Q: What is the target, and what are the two starting sequences?

A: The target is a RecQ-1-like helix-turn-helix domain-containing protein from Flavobacteriia, and the sequence may be only one domain of it. The binder is a 90-residue minibinder.
Target sequence: MSFKILIENCPLDDIAQAKGLTTNDLIKEMEQIVFSGTKLNLGYWVDEILDEDQQEELQDYFLQSDSDDIETASAAFDGDYEEEELRLYRIKFISEVAN
Starting binder sequence: SEKELEALLEFQGKVLNLLARVRAHMGPPKKEFEKLSKKLLELLKKVKSPEERERVVNFARREVKEAIEAGSKDWKKVIRKIINFVKSLL

Q: Where on the target does the binder sit, and how firm is any of this?

A: The site has three parts: a helix running from Lys28 to Ser36, the stretch from Phe62 to Asp68 where a helix gives way to an acidic loop, and the C-terminal helix from Phe93 to Ala98, ending at Asn99. Binder helix 1 supplies most of the contacts. Every statement here about binding, structures and outcomes alike, comes from computed predictions, not from measurement.

Q: Trial 1 is A20S. Ala20, on binder helix 1, packs against target Phe93, Val97 and Ala98. What's the likely effect?

A: Likely a large loss in binding, so the starting design remains the incumbent. The model gives no reliable placement for the variant, so its new contacts can't be read. Serine is nearly as small as alanine, so the likelier problem is a polar group placed against a greasy surface.

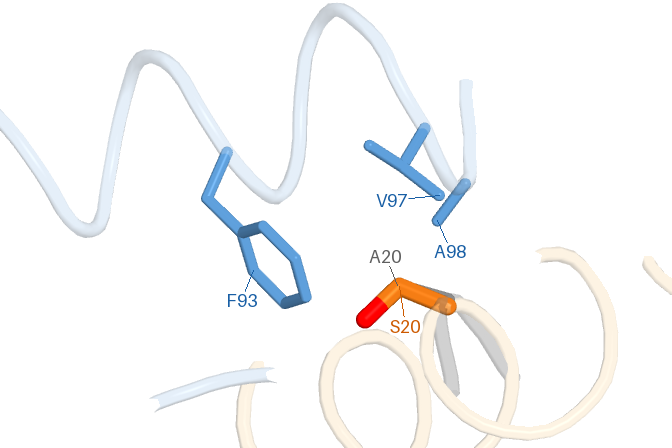
A20S laid onto the earlier design's pose, with the old side chain gray, the new one orange, and target Phe93, Val97 and Ala98 blue. Each close-up shows one of several predicted models, with close polar atoms joined by dashes; the text goes by what most predictions agree on, which may be fewer bonds.

Q: Trial 2 is L41I. Leu41, on binder helix 2, only grazes target Ser36 and Gly37. Does the change compromise recognition of the target?

A: Yes, recognition is predicted to be plainly compromised, and the incumbent stays. The variant's pose is too uncertain to interpret. So slight a contact doesn't explain the loss; leucine's shape may matter within the binder itself.

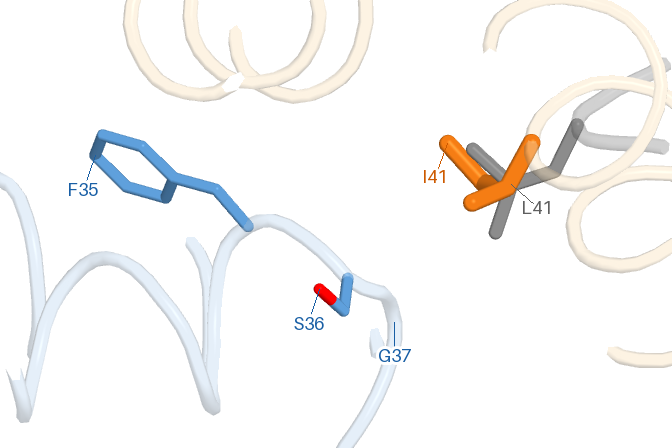
L41I, with target Phe35, Ser36 and Gly37.

Q: Trial 3 is R21W. Arg21, on helix 1, has a side chain that hydrogen-bonds to the backbone of target Leu63, Gln64 and Ser65, packs on Leu63 and forms a salt bridge with Asp66. Does the change favour or disfavour binding?

A: It is predicted to disfavour binding strongly, and the incumbent is unchanged. No dependable pose emerges. Tryptophan has no positive charge to pair with Asp66, which probably accounts for part of the loss.

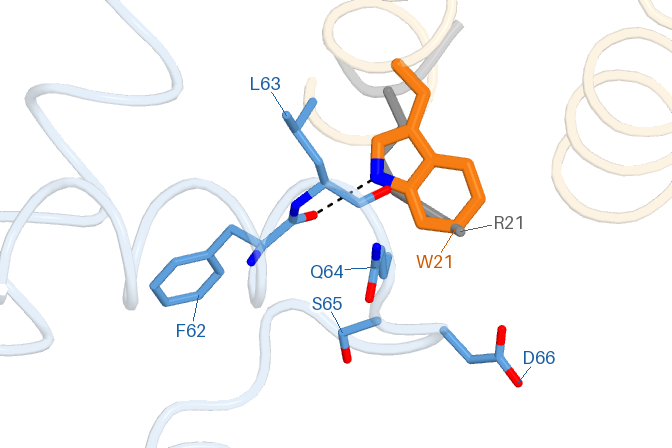
R21W, with target Phe62, Leu63, Gln64, Ser65 and Asp66.

Q: Trial 4 is L41S, at the same leucine that grazes Ser36 and Gly37. What's the likely effect?

A: Likely a large loss in binding, and the incumbent holds. Again the variant can't be placed with confidence. Serine is small and polar, so the position seems to need greasy bulk, though the faint target contact alone doesn't show why.

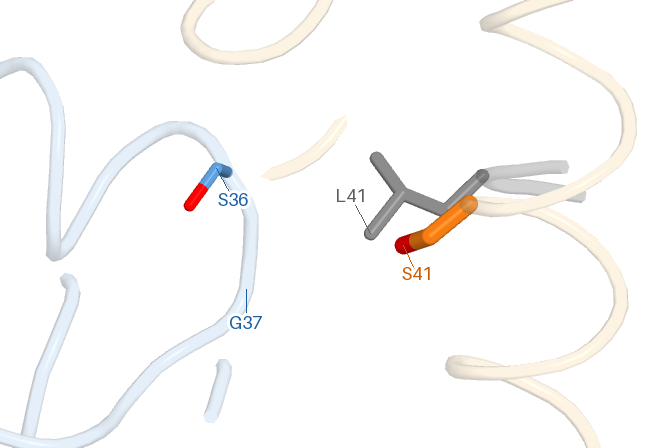
L41S, with target Ser36 and Gly37.

Q: Trial 5 is K14F. Lys14, on helix 1, forms salt bridges with target Asp68 and Asp69. Is recognition compromised?

A: Yes, severely, according to the prediction, and the incumbent stays. The new contacts can't be assigned. Phenylalanine has no charge to offer two aspartates, which is the simplest explanation.

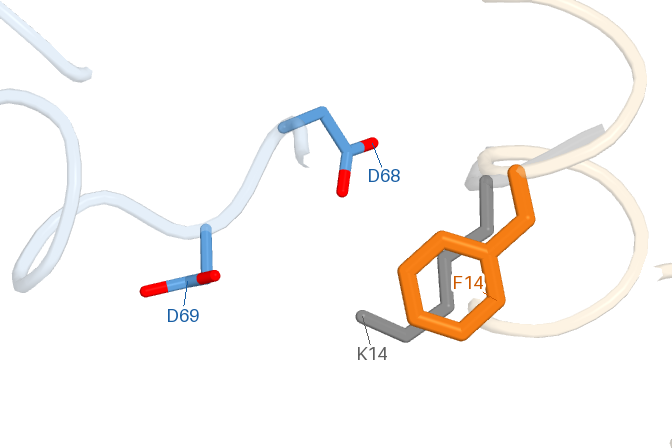
K14F, with target Asp68 and Asp69.

Q: Trial 6 is A20E, back at the alanine that packs on Phe93, Val97 and Ala98. Does it favour or disfavour binding?

A: It disfavours binding by a wide margin in the prediction, and the incumbent is retained. There is no trustworthy pose to inspect. Glutamate is both larger and charged, a poor match for a nonpolar patch.

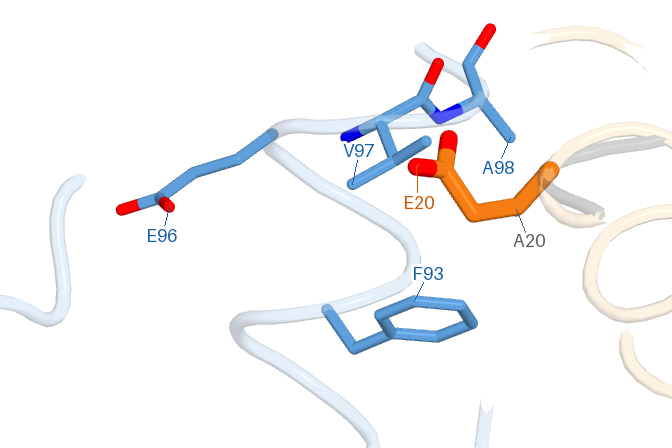
A20E laid onto the earlier design's pose, with target Phe93, Glu96, Val97 and Ala98.

Q: Trial 7 is L41E, once more replacing the leucine beside Ser36 and Gly37. What's the likely effect?

A: Likely a large loss in binding; the incumbent remains. The variant's placement is unreliable. As with serine, a polar side chain seems unwelcome here, now with a charge as well.

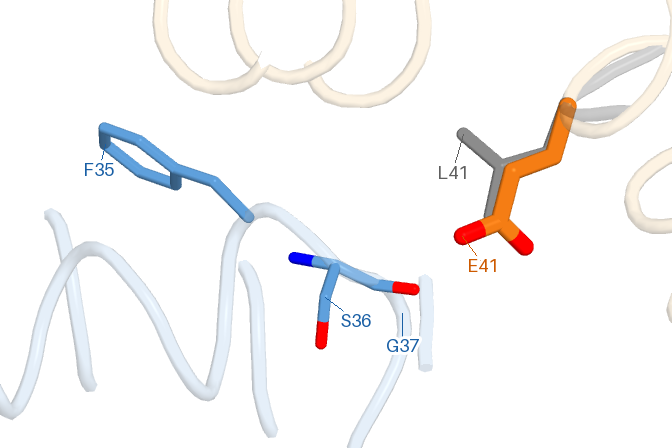
L41E laid onto the earlier design's pose, with target Phe35, Ser36 and Gly37.

Q: Trial 8 is L41M, which keeps a nonpolar side chain at that position. Does it compromise recognition?

A: Yes, plainly, in the prediction, and the incumbent stands. The pose is again unclear. Methionine and isoleucine both appear less damaging than serine or glutamate, which suggests that greasiness helps but doesn't fully replace leucine.

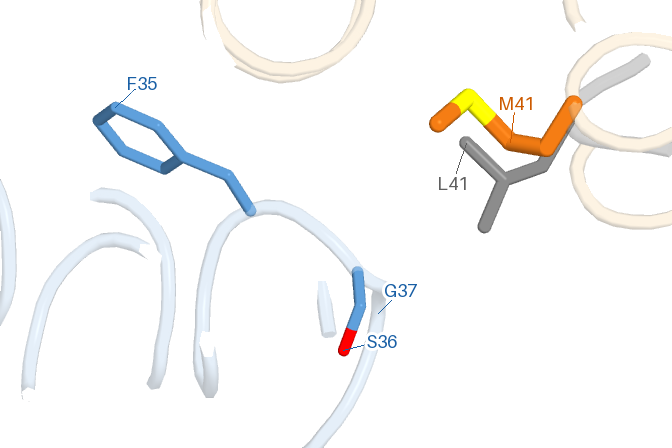
L41M, with target Phe35, Ser36 and Gly37.

Q: Trial 9 is L9F. Leu9, on helix 1, packs on target Gln32, Phe35 and Ser36. Does the change favour or disfavour binding?

A: It is predicted to disfavour binding, clearly though not drastically, and the incumbent stays. Phe9 still meets Gln32 and Ser36 but loses Phe35, while binder Arg61 now packs on Asp66. The bulkier ring probably fits less well beside Phe35.

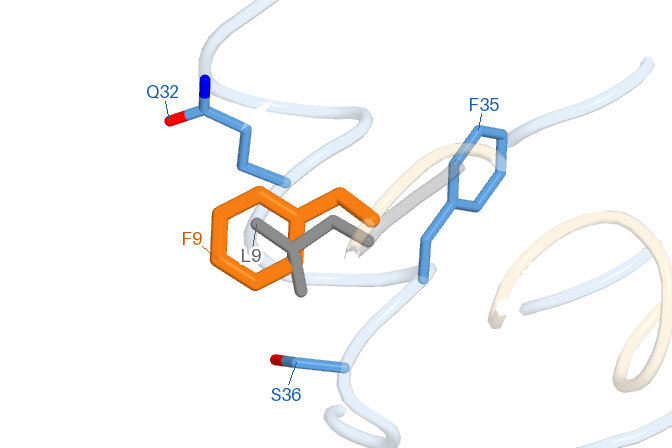
L9F, with target Gln32, Phe35 and Ser36.

Q: Trial 10 is A20L, a larger nonpolar residue facing Phe93, Val97 and Ala98. What's the likely effect?

A: Likely a large loss in binding, with no change of incumbent. The model can't settle on a pose. Leucine suits the patch's chemistry, so size is the probable trouble.

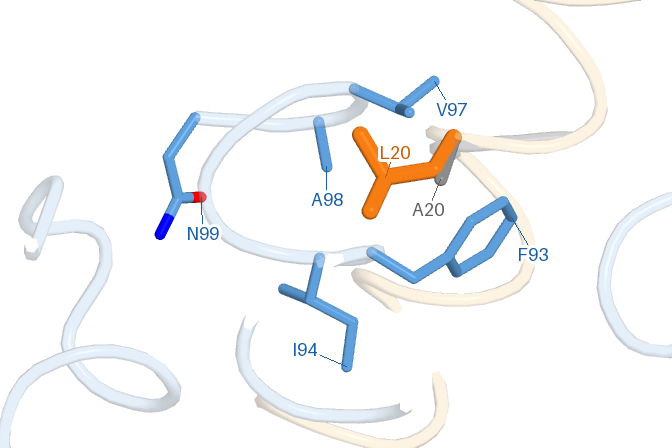
A20L laid onto the earlier design's pose, with target Phe93, Ile94, Val97, Ala98 and Asn99.

Q: Trial 11 is R21H, at the arginine that bonds to the Leu63–Ser65 backbone and pairs with Asp66. Does it compromise recognition?

A: Yes, the predicted damage is large, and the incumbent is kept. No contacts can be read with confidence. Histidine is shorter than arginine and mostly uncharged at neutral pH, so it is a weak substitute beside an aspartate.

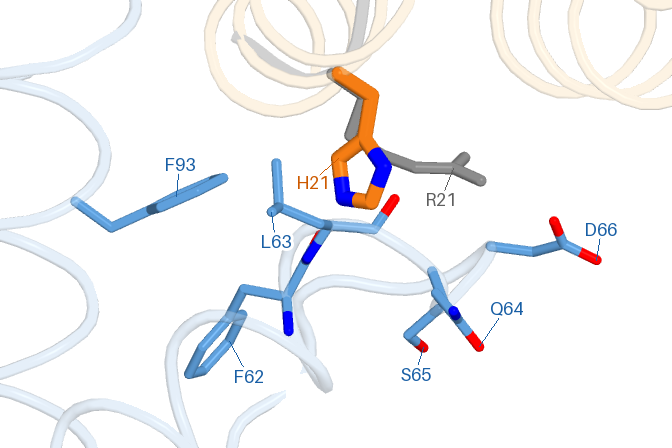
R21H laid onto the earlier design's pose, with target Phe62, Leu63, Gln64, Ser65, Asp66 and Phe93.

Q: Trial 12 is S37K. Ser37, on helix 2, makes no steady contact with the target. Does the change favour or disfavour binding?

A: It favours binding, with a large predicted improvement, and the design carrying S37K becomes the incumbent. The Lys37 side chain hydrogen-bonds to the backbone of target Ala98 and to Asn99. Arg61 also gains a salt bridge with Asp68, while Arg23 loses its packing on Val97 and Ala24 its packing on Leu63. The longer side chain probably helps by reaching the end of the target chain.

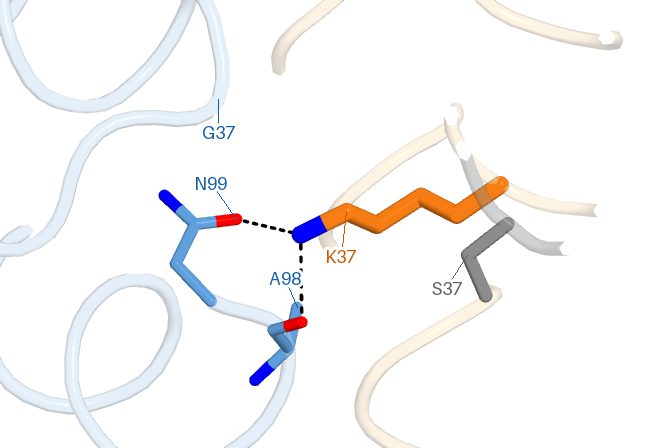
S37K, with target Gly37, Ala98 and Asn99.

Q: Trial 13 is R21K, made on the new incumbent. Arg21 still has its backbone hydrogen bonds to Leu63, Gln64 and Ser65, its packing on Leu63 and its salt bridge with Asp66. What's the likely effect?

A: Likely a plain loss in binding, so the S37K design stays. Lys21 keeps the packing on Leu63 and the bond to the Ser65 backbone, but loses the other two backbone bonds and the salt bridge. Positive charge alone seems insufficient; arginine can make more hydrogen bonds at once.

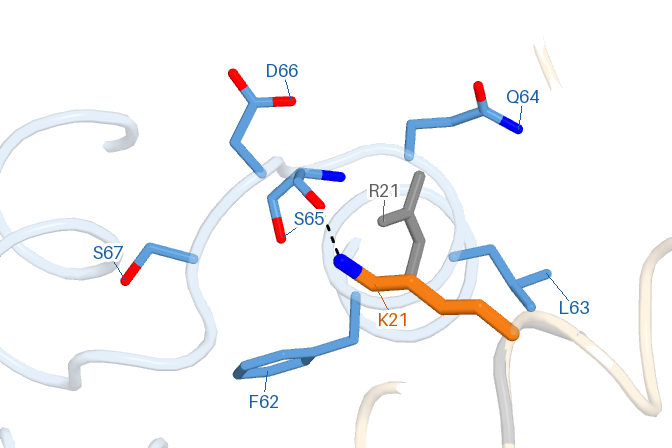
R21K, with target Phe62, Leu63, Gln64, Ser65, Asp66 and Ser67.

Q: Trial 14 is N17F. Asn17, on helix 1, packs on target Asp68 and Ile94. Does the change compromise recognition?

A: No, recognition is predicted to improve plainly, and the design with both S37K and N17F becomes the incumbent. Phe17 packs on Phe62, Ser67, Asp68, Phe93 and Ile94. Arg21 trades its packing on Leu63 for Ser65, and Arg61 loses its salt bridge with Asp68. A large aromatic side chain probably suits this partly greasy pocket better than a small polar one.

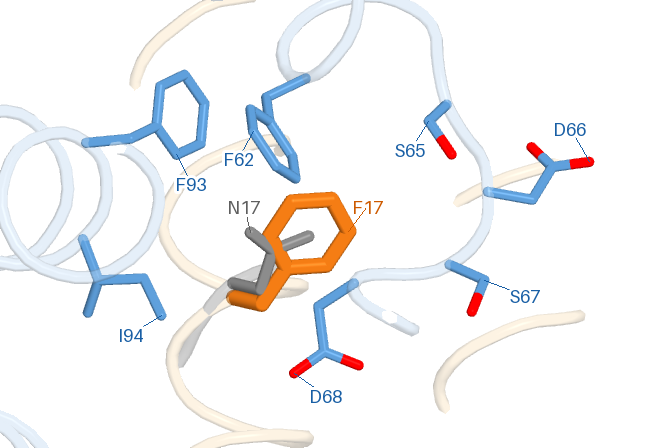
N17F, with target Phe62, Ser65, Asp66, Ser67, Asp68, Phe93 and Ile94.

Q: Trial 15 is A20V, at the alanine touching Phe93, Val97 and Ala98. Does it favour or disfavour binding?

A: It disfavours binding strongly in the prediction, and the incumbent stays. Val20 keeps all three contacts and adds Ile94, but Lys14 loses its salt bridge with Asp68. Even this modest extra bulk may shift the helix slightly, though that is only an inference.

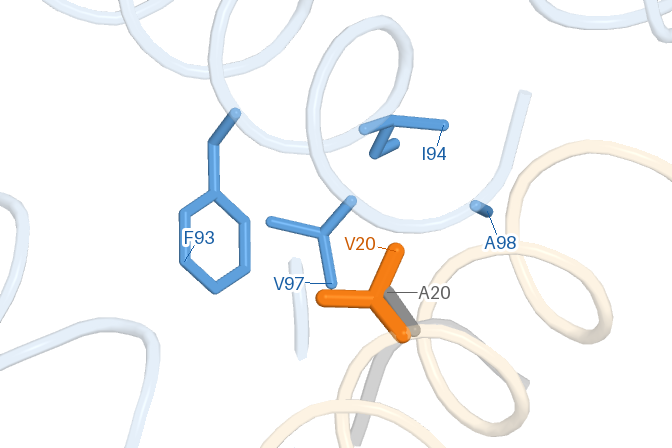
A20V, with target Phe93, Ile94, Val97 and Ala98.

Q: Trial 16 is F17I. Phe17 now packs on Phe62, Ser67, Asp68, Phe93 and Ile94. What's the likely effect?

A: Likely a large loss in binding; the incumbent is unchanged. Ile17 drops Ser67 but picks up Arg90, Arg21 moves from Ser65 back to Leu63, and Arg61 regains its salt bridge with Asp68. These contacts don't explain so large a drop. The missing aromatic ring is one possible reason.

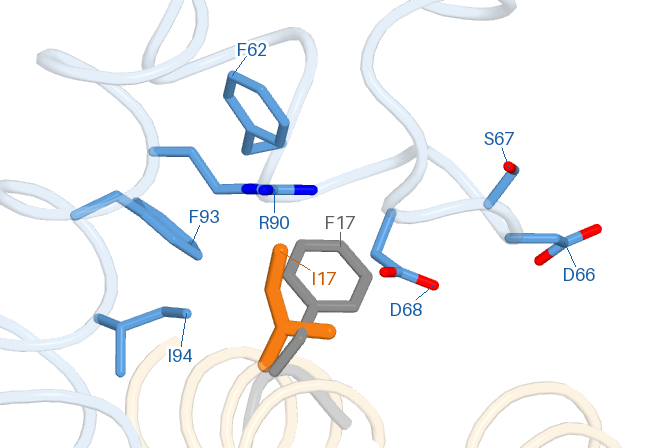
F17I, with target Phe62, Asp66, Ser67, Asp68, Arg90, Phe93 and Ile94.

Q: Trial 17 is L9W, at the leucine packing on Gln32, Phe35 and Ser36. Does it compromise recognition?

A: No, recognition is predicted to be essentially unaffected, and with no gain the incumbent stays. Trp9 keeps only Gln32, while Leu16 adds packing on Ala98. That new contact may offset part of what is lost.

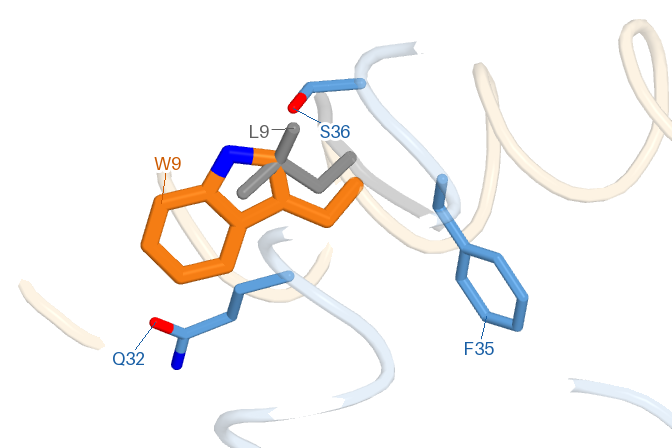
L9W, with target Gln32, Phe35 and Ser36.

Q: Trial 18 is K37S, which returns position 37 to serine. Lys37 hydrogen-bonds to the Ala98 backbone and to Asn99. Does the change favour or disfavour binding?

A: It disfavours binding by a large predicted margin, and the incumbent keeps Lys37. Ser37 has no steady target contact, and Leu16 loses Ile94, although Gln12 gains a hydrogen bond to the Phe35 backbone. Serine is probably too short to replace the lysine's bonds.

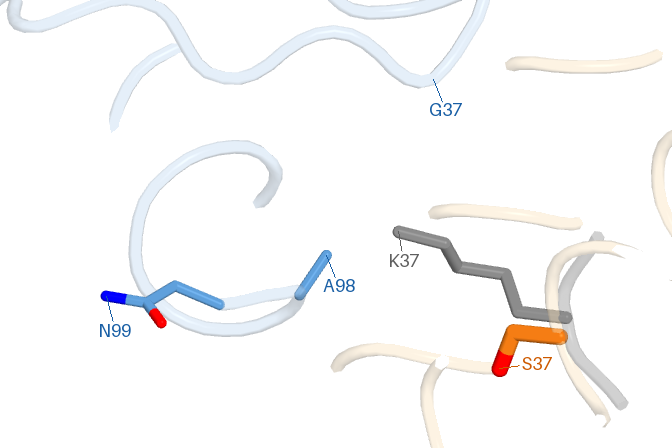
K37S, with target Gly37, Ala98 and Asn99.

Q: Trial 19 is F17Q, at the phenylalanine packing on Phe62, Ser67, Asp68, Phe93 and Ile94. What's the likely effect?

A: Likely a plain loss in binding, and the incumbent stands. Gln17 touches Asp68, Arg90 and Ile94 but misses both phenylalanines. Lys14 now packs on Asp68 without its salt bridge, Arg21 swaps Ser65 for Leu63, and Arg61 regains a salt bridge with Asp68. A polar side chain probably gets less from this pocket than an aromatic one.

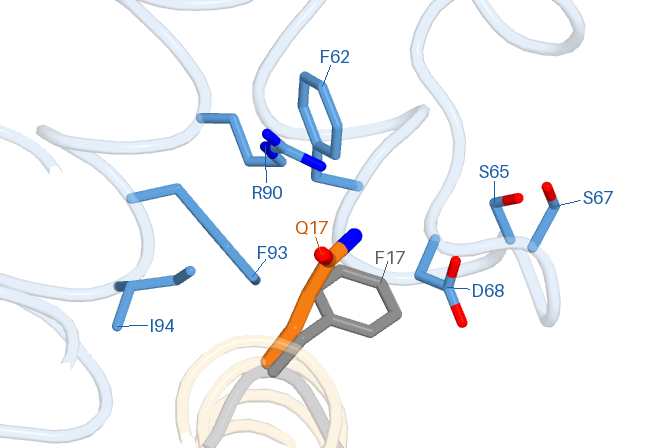
F17Q, with target Phe62, Ser65, Ser67, Asp68, Arg90, Phe93 and Ile94.

Q: Which design finishes as the overall best?

A: The one carrying S37K and N17F, which is predicted to bind far better than the start.
Final binder sequence: SEKELEALLEFQGKVLFLLARVRAHMGPPKKEFEKLKKKLLELLKKVKSPEERERVVNFARREVKEAIEAGSKDWKKVIRKIINFVKSLL

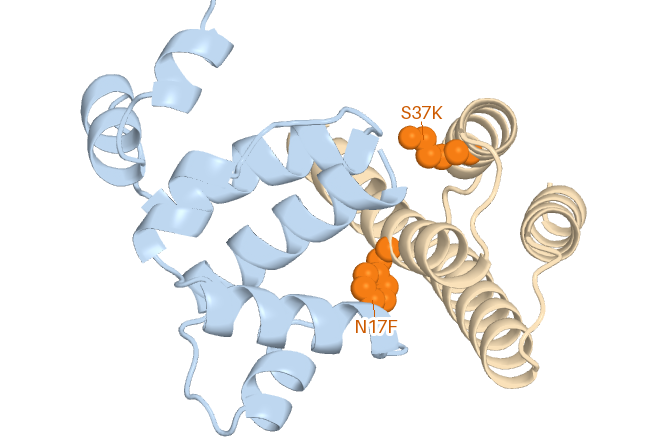
The whole final complex, with the target pale blue, the binder pale orange, and the side chains changed from the start, at positions 17 and 37, as orange spheres.

Q: What does this target want from a binder?

A: The predictions favor a helix that is greasy where it meets the target's nonpolar surfaces and positively charged where it meets the acidic loop. Position 20 wants alanine: serine, glutamate, leucine and valine all fare far worse, so both polarity and added bulk are best avoided against Phe93, Val97 and Ala98. Position 17 favors phenylalanine over asparagine, glutamine and isoleucine, though the contacts don't fully account for isoleucine's poor result.

Position 21 wants arginine, for its backbone hydrogen bonds and its salt bridge with Asp66; lysine is a lesser substitute, and tryptophan and histidine are worse still. Position 14 favors lysine facing Asp68, with phenylalanine the only alternative tried. At position 37, a lysine that reaches Ala98 and Asn99 is strongly favored over serine, in both directions of the swap.

Position 9 is more tolerant: leucine and tryptophan come out about even, while phenylalanine does worse. Position 41 is best left as leucine, with polar replacements the most harmful, but its faint target contact leaves the reason open.